# Fitting a helical minibinder to L-dopachrome isomerase

A surface that mixes hydrocarbon with charge poses a chemical problem: a binder must cover the nonpolar groups without stranding the polar ones away from water. This site on L-dopachrome isomerase from Polyporales set leucine, isoleucine and aromatic rings beside lysine, arginine and acidic side chains.

Target sequence: MPSLELITNVKLDDPKAFVVEFSGFSAELLKKPLQYICVSYTYNENLAWNATFDPAFLLHITSLDNLNPETNIVYSEKIFEFVEAKLQIPGHRGYISFSDPGRENLGHAKTTFASILASLK

Starting 93-residue binder: GHHHHGEDDEEMEKEYQELLQDPEMKDVMIMAAAHMAYNGGGLDKLKEAMKDRKFRREFHEIMLKHKENIKDLKTQEKIFDEAGEAFERFLNQ

The two are predicted to dock like this:
Amino acid sequence: MPSLELITNVKLDDPKAFVVEFSGFSAELLKKPLQYICVSYTYNENLAWNATFDPAFLLHITSLDNLNPETNIVYSEKIFEFVEAKLQIPGHRGYISFSDPGRENLGHAKTTFASILASLK
Amino acid sequence: GHHHHGEDDEEMEKEYQELLQDPEMKDVMIMAAAHMAYNGGGLDKLKEAMKDRKFRREFHEIMLKHKENIKDLKTQEKIFDEAGEAFERFLNQ
Repeated sequence: MPSLELITNVKLDDPKAFVVEFSGFSAELLKKPLQYICVSYTYNENLAWNATFDPAFLLHITSLDNLNPETNIVYSEKIFEFVEAKLQIPGHRGYISFSDPGRENLGHAKTTFASILASLK
Repeated sequence: GHHHHGEDDEEMEKEYQELLQDPEMKDVMIMAAAHMAYNGGGLDKLKEAMKDRKFRREFHEIMLKHKENIKDLKTQEKIFDEAGEAFERFLNQ
């Protein structure tokens, strides 16, 4: 169920290779099967940090049942390390937002995860 | 399965509901159900399958088979494959 939406002013020569690698990394980090990981990379030359256009990023993470204050610290640390290593973005030039919308508010397979759970009962 | 065991079905159902109350098992059961609904029939057919005594028992047995290793991501993938195969058989009966 996790989705990771990355926006950056760093242009990649092979964005599909990056997205595949980030998907595998994210599955291990978030402890969710790869088949439920959805990753988007968006190049936006107009993304600014501190009103400058040096390397920077925004990352929005939606995930069910695995986001809390303690794990989010670990996720932030590991993702900033990954992004710095792979995109050469300094460790202070980005934000990661974490959102757990609840099962009633996340659609999948023409229904919601709340409805999927109800079918099991 | 053609079992003459009304009490066995009640015992299985109690164990099944206990699995569904365990947060880690519950999460994997939801993901397996999502996998089944995505790969065939949709939610309506999944609801039919979960009301079918034979399928419901098969699904429960798949979850019990892998319970001790439920946190392992490769084990979870095996559950999805096994549940998907059982569901495909249900759809083709």

All structures and effects on binding came from computation, and none was measured. Each candidate introduced changes into the template, the best binder up to that point.

## Candidate 1: p.Lys26Arg, p.Lys47Ala, p.Asp81Lys

These changes were predicted to leave binding about the same, so the template was kept. Like lysine, binder Arg26 touched target Leu117 and held a positive charge near target Arg103. Binder position 47 only grazed the target, and 81 made no lasting contact.

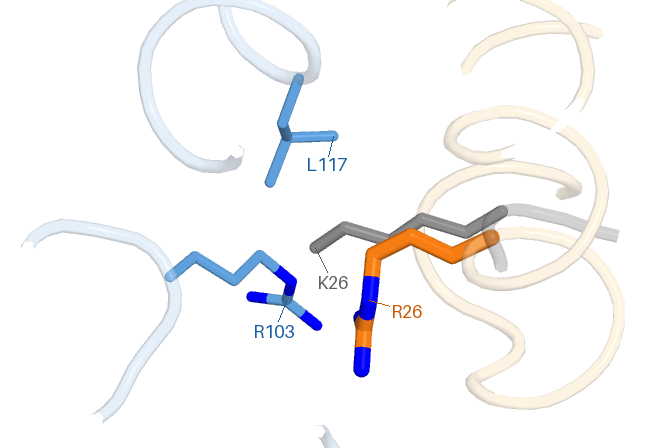
The p.Lys26Arg change, with the old side chain gray, the new one orange, and target Arg103 and Leu117 blue. Each close-up shows one of several predicted models, with close polar atoms joined by dashes; the text counts only contacts that most of the models share.

## Candidate 2: p.Tyr16Glu, p.Lys47Tyr

This pair was predicted to impair binding severely. Binder Tyr16 had covered target Leu120 and hydrogen-bonded to its backbone, whereas glutamate did neither. Contacts with target Lys121 also disappeared. These losses probably outweighed the new packing of binder Tyr47 against target Ala118 and Ser119.

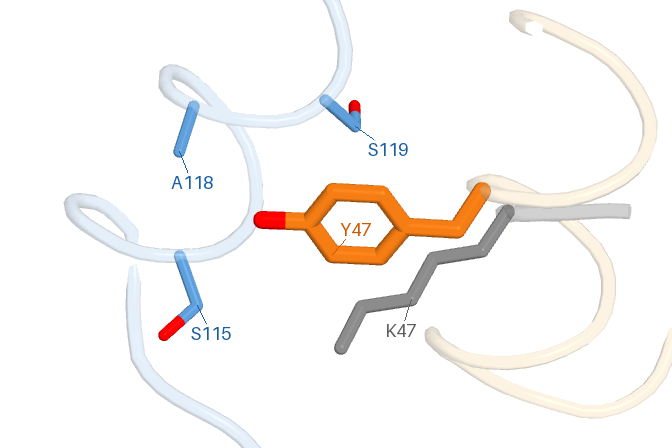
The p.Lys47Tyr change beside target Ser115, Ala118 and Ser119.

## Candidate 3: p.Lys26Tyr, p.Ala37Ile, p.Arg56Val

The combination was computed to be unfavorable. Binder Tyr26 hydrogen-bonded to target Arg103, and binder Ile37 reached target Ile116. However, Tyr26 left target Leu117, and binder Val56 could not replace arginine's hydrogen bond to the target Lys121 backbone. Either loss may have mattered.

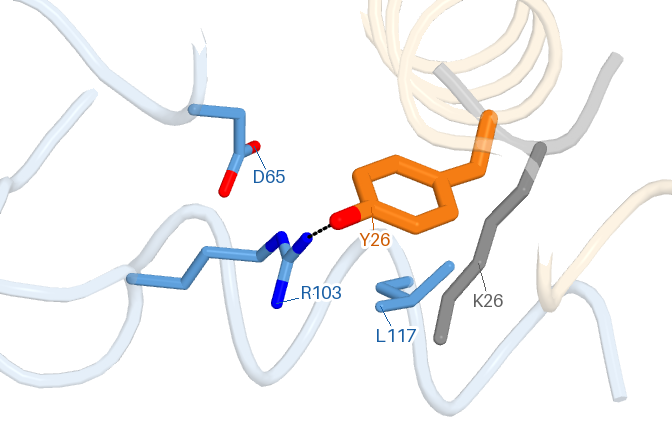
The p.Lys26Tyr change beside target Asp65, Arg103 and Leu117.

## Candidate 4: p.Leu20Trp, p.Ala32Gln, p.Ala33Met

These changes were expected to hurt greatly. The binder could not be placed reliably, leaving its new contacts unknown. Binder Leu20 and Ala33 had both adjoined target Leu120, so larger side chains may have crowded it out.

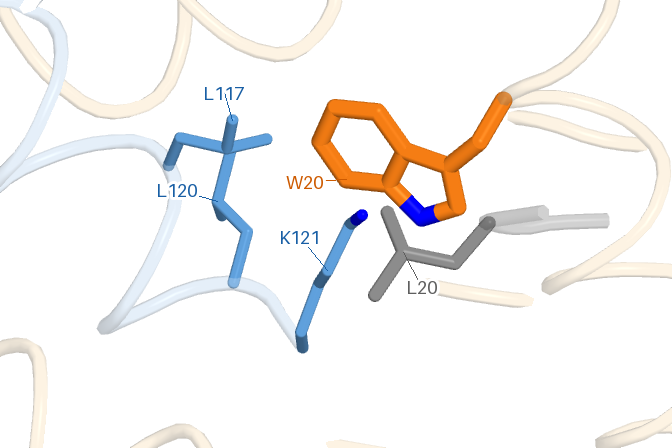
The p.Leu20Trp change with target Leu117, Leu120 and Lys121.

## Candidate 5: p.Leu20Met, p.Met29Gln, p.Ala34Val

Impaired binding was predicted. Binder Val34 gained packing against target Tyr36, His108 and Ile116, and binder Gln29 met target Leu120. Yet binder positions 16 and 20 stopped covering that leucine, and binder His35 lost its hydrogen bonds, apparently a poor exchange.

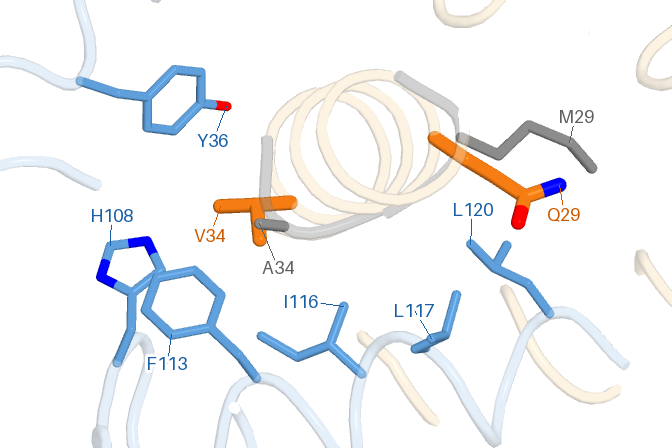
The p.Ala34Val and p.Met29Gln changes near target Tyr36, His108, Ile116 and Leu120.

## Candidate 6: p.His35Asn, p.Phe80Ile, p.Phe87His

This set was predicted to improve binding and became the template. Binder Asn35 kept the backbone hydrogen bond to target Tyr36 but lost histidine's bond to target Gln35. Binder Ile80 touched less of the target than phenylalanine had, and His87 stayed outside the interface. The contacts did not explain the gain.

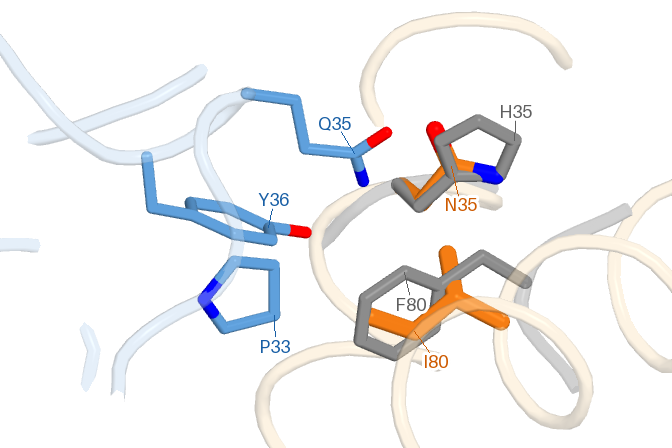
The p.Phe80Ile and p.His35Asn changes beside target Pro33, Gln35 and Tyr36.

## Candidate 7: p.Lys26Arg, p.Lys71Leu, p.Leu73Pro

The computed effect was neutral, and the template stood. Binder Arg26 formed a salt bridge with target Asp65, but binder Pro73 gave up leucine's contacts with target Glu28, Lys31 and Lys32. Binder Asn35 also lost its backbone bond. Gains and losses may have cancelled.

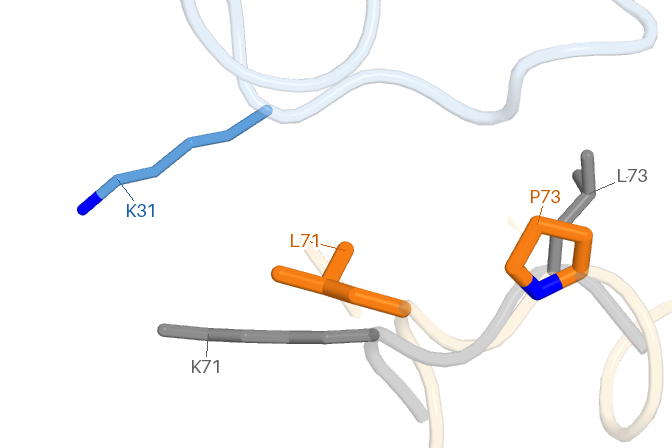
The p.Leu73Pro and p.Lys71Leu changes near target Lys31, with the old binder overlaid on the new pose.

## Candidate 8: p.Lys26Arg, p.Ile79Val

Together these changes were expected to help, and both were carried forward. Binder Arg26 kept lysine's neighbors, target Arg103 and Leu117, while binder position 79 made no persistent contact before or after. The contacts offered no explanation, and neither change could be credited alone.

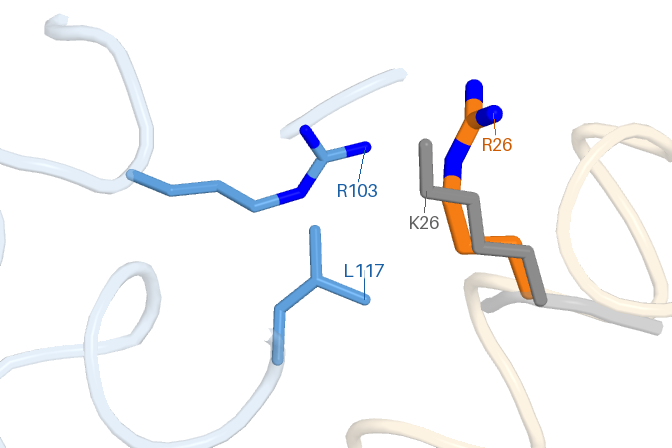
The p.Lys26Arg change beside target Arg103 and Leu117.

## Candidate 9: p.Asp44Glu, p.Lys47Ala, p.Leu73Pro

This candidate was predicted to impair binding. Binder Ala47 largely withdrew from target Ser119, while binder Glu44 lay off the interface. Binder Pro73 retained leucine's partners, although proline, lacking a backbone amide hydrogen, might have disturbed helix 5. The cause remained uncertain.

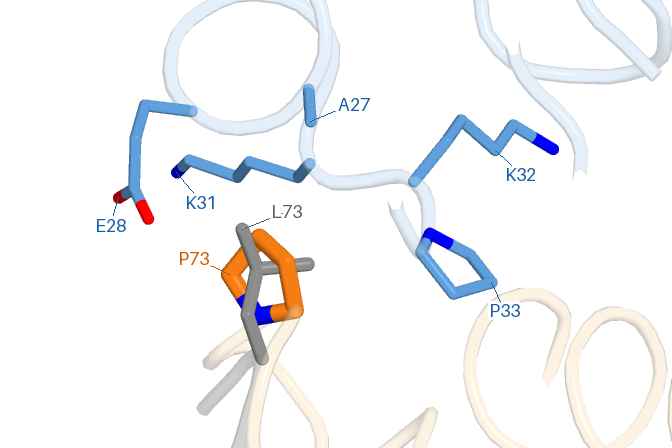
The p.Leu73Pro change near target Glu28, Lys31 and Lys32.

## Candidate 10: p.Met31Tyr, p.Glu68Pro, p.Leu73Tyr

The changes were computed to be favorable, and all entered the template. Binder Tyr31 kept methionine's contacts with target Met1, Pro33 and Tyr36, reached target Lys32 and Phe113, and added hydrogen bonds to Lys32 and the Met1 backbone. A ring tipped with a hydroxyl plausibly suited this partly polar patch.

Binder Tyr73 lay against target Ala27, Glu28, Pro33 and Leu34, while binder Gln76 and Glu77 gained hydrogen bonds to the target backbone. Binder Pro68 made no lasting contact. Either tyrosine, or both, could have contributed.

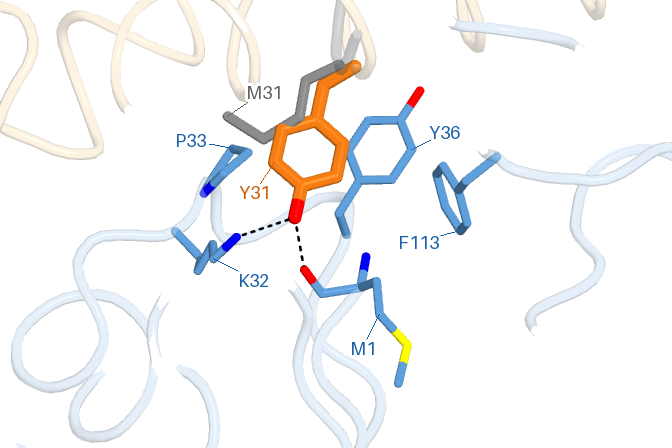
The p.Met31Tyr change among target Met1, Lys32, Pro33, Tyr36 and Phe113.

## Candidate 11: p.Ile30Leu, p.Tyr73Asn, p.Gln76Ile

This set was expected to hurt. Binder Leu30 kept isoleucine's partners, suggesting that the cost arose in helix 5. There, the smaller Asn73 only skimmed the target, and binder positions 76 and 77 lost their hydrogen bonds to the backbone of target Lys31 and Leu34.

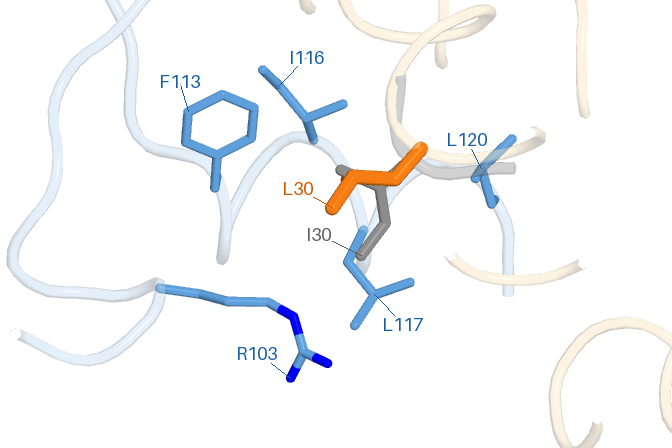
The p.Ile30Leu change near target Phe113, Ile116 and Leu117.

## Candidate 12: p.Tyr31Met, p.Tyr73Pro

Replacing both tyrosines was predicted to impair binding. Binder Met31 lacked the hydrogen bonds to target Met1 and Lys32 and no longer reached target Phe113. Binder Pro73 touched only target Lys31 and Lys32. The two effects could not be separated.

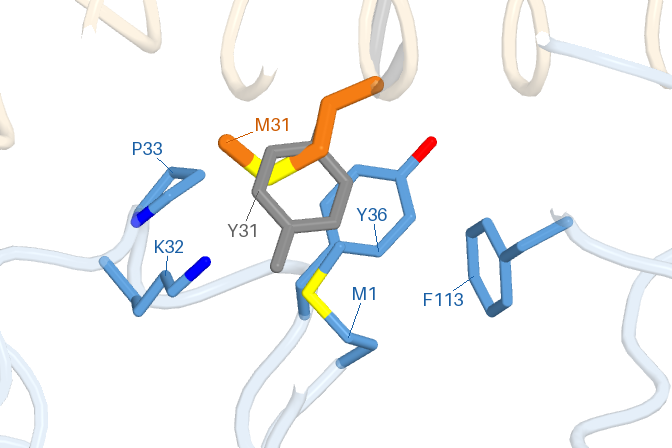
The p.Tyr31Met change near target Met1, Lys32 and Phe113.

## Candidate 13: p.Tyr31Met, p.His60Phe, p.Tyr73Pro

An unfavorable effect was computed. Binder Phe60 stayed clear of the target, and binder Pro73 met only target Lys31. Binder Ile30 regained contact with target Arg103, apparently too little to offset the missing tyrosines.

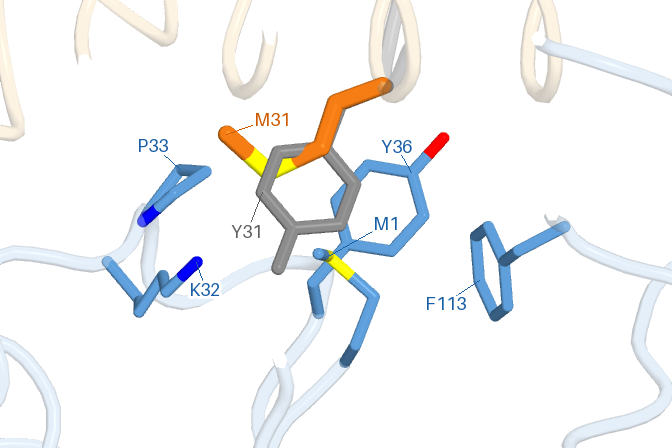
The p.Tyr31Met change near target Pro33, Tyr36 and Phe113.

## Candidate 14: p.Asp8Ser, p.Tyr31Met, p.Lys47Ala

These changes were expected to hurt binding. Binder Tyr73 remained and position 8 lay off the interface, which pointed toward the lost ring and hydrogen bonds of binder Tyr31. However, binder Ala47 also loosened contact with target Ser119.

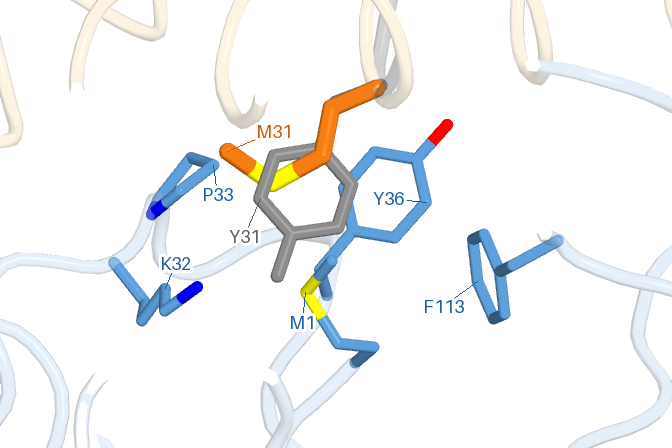
The p.Tyr31Met change near target Met1, Lys32 and Tyr36.

## Candidate 15: p.Tyr31Met, p.Ala37Val, p.Tyr73Pro

The prediction was for impaired binding. Binder Val37 merely brushed target Ala109, Thr111 and Ile116, probably little compensation for losing both tyrosines. Binder Ala34 and Lys47 also slipped away from target Ile116 and Ser119, respectively.

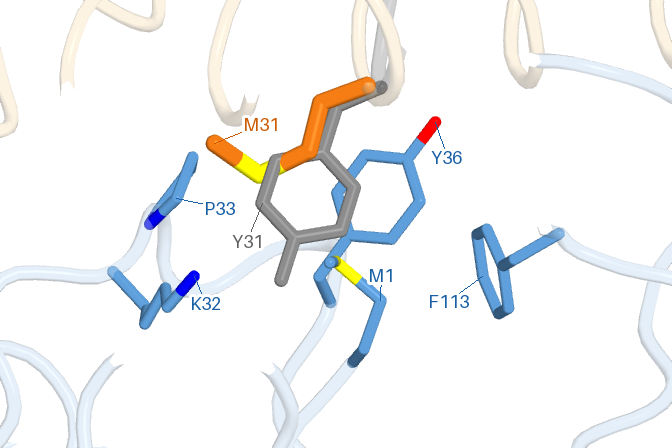
The p.Tyr31Met change near target Lys32, Pro33 and Phe113.

## Candidate 16: p.Tyr16Leu, p.Tyr31Phe

This pair was computed to be strongly unfavorable. Binder Phe31 preserved the ring contacts but, without a hydroxyl, lost the hydrogen bonds to target Met1 and Lys32. Binder Leu16 released target Leu120, as glutamate had in candidate 2. Nonpolar character alone seemed insufficient at one or both positions.

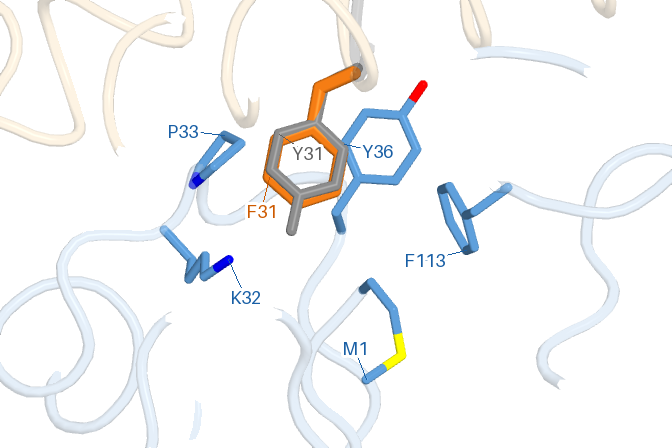
The p.Tyr31Phe change near target Met1, Lys32 and Phe113.

## Candidate 17: p.Tyr31Met, p.Leu46Val, p.Leu64Val

The set was predicted to impair binding. Binder Met31 again lacked tyrosine's additional contacts, and the shorter binder Val46 scarcely reached target Ser119. Both losses may have contributed, whereas binder position 64 had no regular target partner.

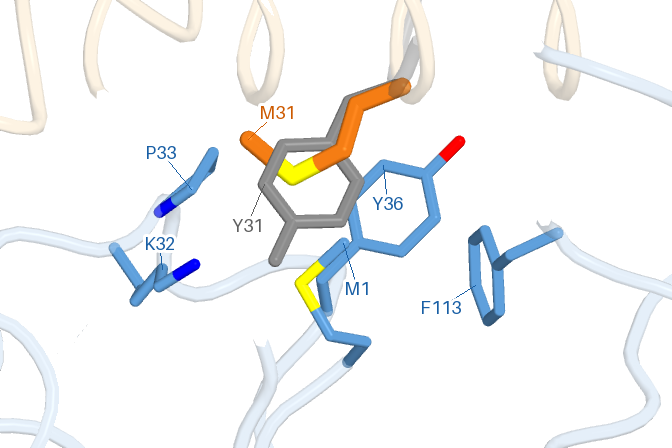
The p.Tyr31Met change near target Met1, Pro33 and Tyr36.

## Candidate 18: p.Tyr31Val, p.Arg56Asp

These changes were expected to hurt severely. Binder Val31 touched only target Met1 and Tyr36 and lost even the backbone hydrogen bond that methionine and phenylalanine had preserved. Branched valine may have fitted helix 2 poorly. Binder Asp56 also reversed a charge near the target's C-terminus, possibly adding to the cost.

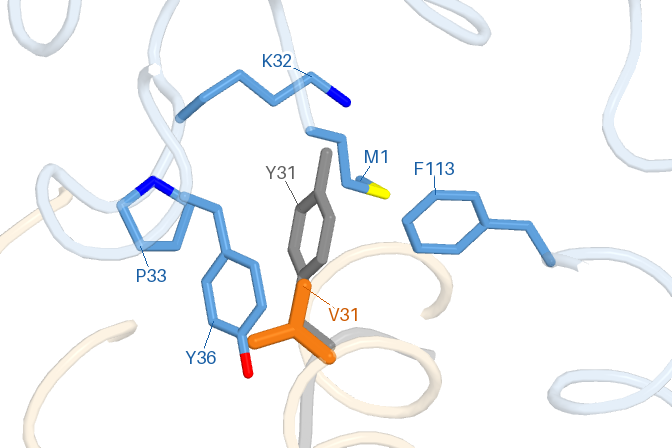
The p.Tyr31Val change near target Met1, Lys32 and Tyr36.

## The final design

Candidate 10 was the best overall, predicted to improve binding greatly over the start. It carried p.Lys26Arg, p.Met31Tyr, p.His35Asn, p.Glu68Pro, p.Leu73Tyr, p.Ile79Val, p.Phe80Ile and p.Phe87His.

Final sequence: GHHHHGEDDEEMEKEYQELLQDPEMRDVMIYAAANMAYNGGGLDKLKEAMKDRKFRREFHEIMLKHKPNIKDYKTQEKVIDEAGEAHERFLNQ

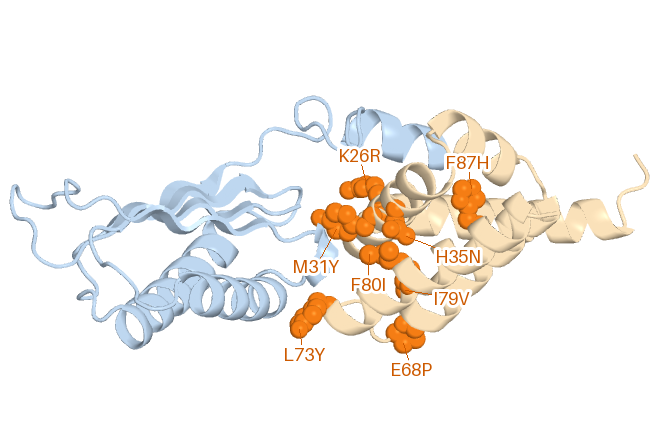
The final complex, with the target pale blue, the binder pale orange, and side chains differing from the start as orange spheres.

## What the predictions favored

The predictions favored nonpolar packing combined with hydrogen bonds to the target backbone, although no change was tested alone. Around target Leu120, this meant binder Tyr16, supported by nonpolar Leu20, Met50 and Phe59 and a small Ala33. In the center, binder Ile30 covered target Phe113, Ile116 and Leu117, while binder Tyr31 offered a ring and a hydroxyl to target Met1 and Lys32. Along target Ala27 to Leu34, the favored binder combined aromatic Tyr73 with polar Gln76 and Glu77.

The changes to avoid, by these predictions, were replacing binder Tyr16, Tyr31 or Tyr73, crowding target Leu120, and trading established hydrogen bonds for extra packing at the rim.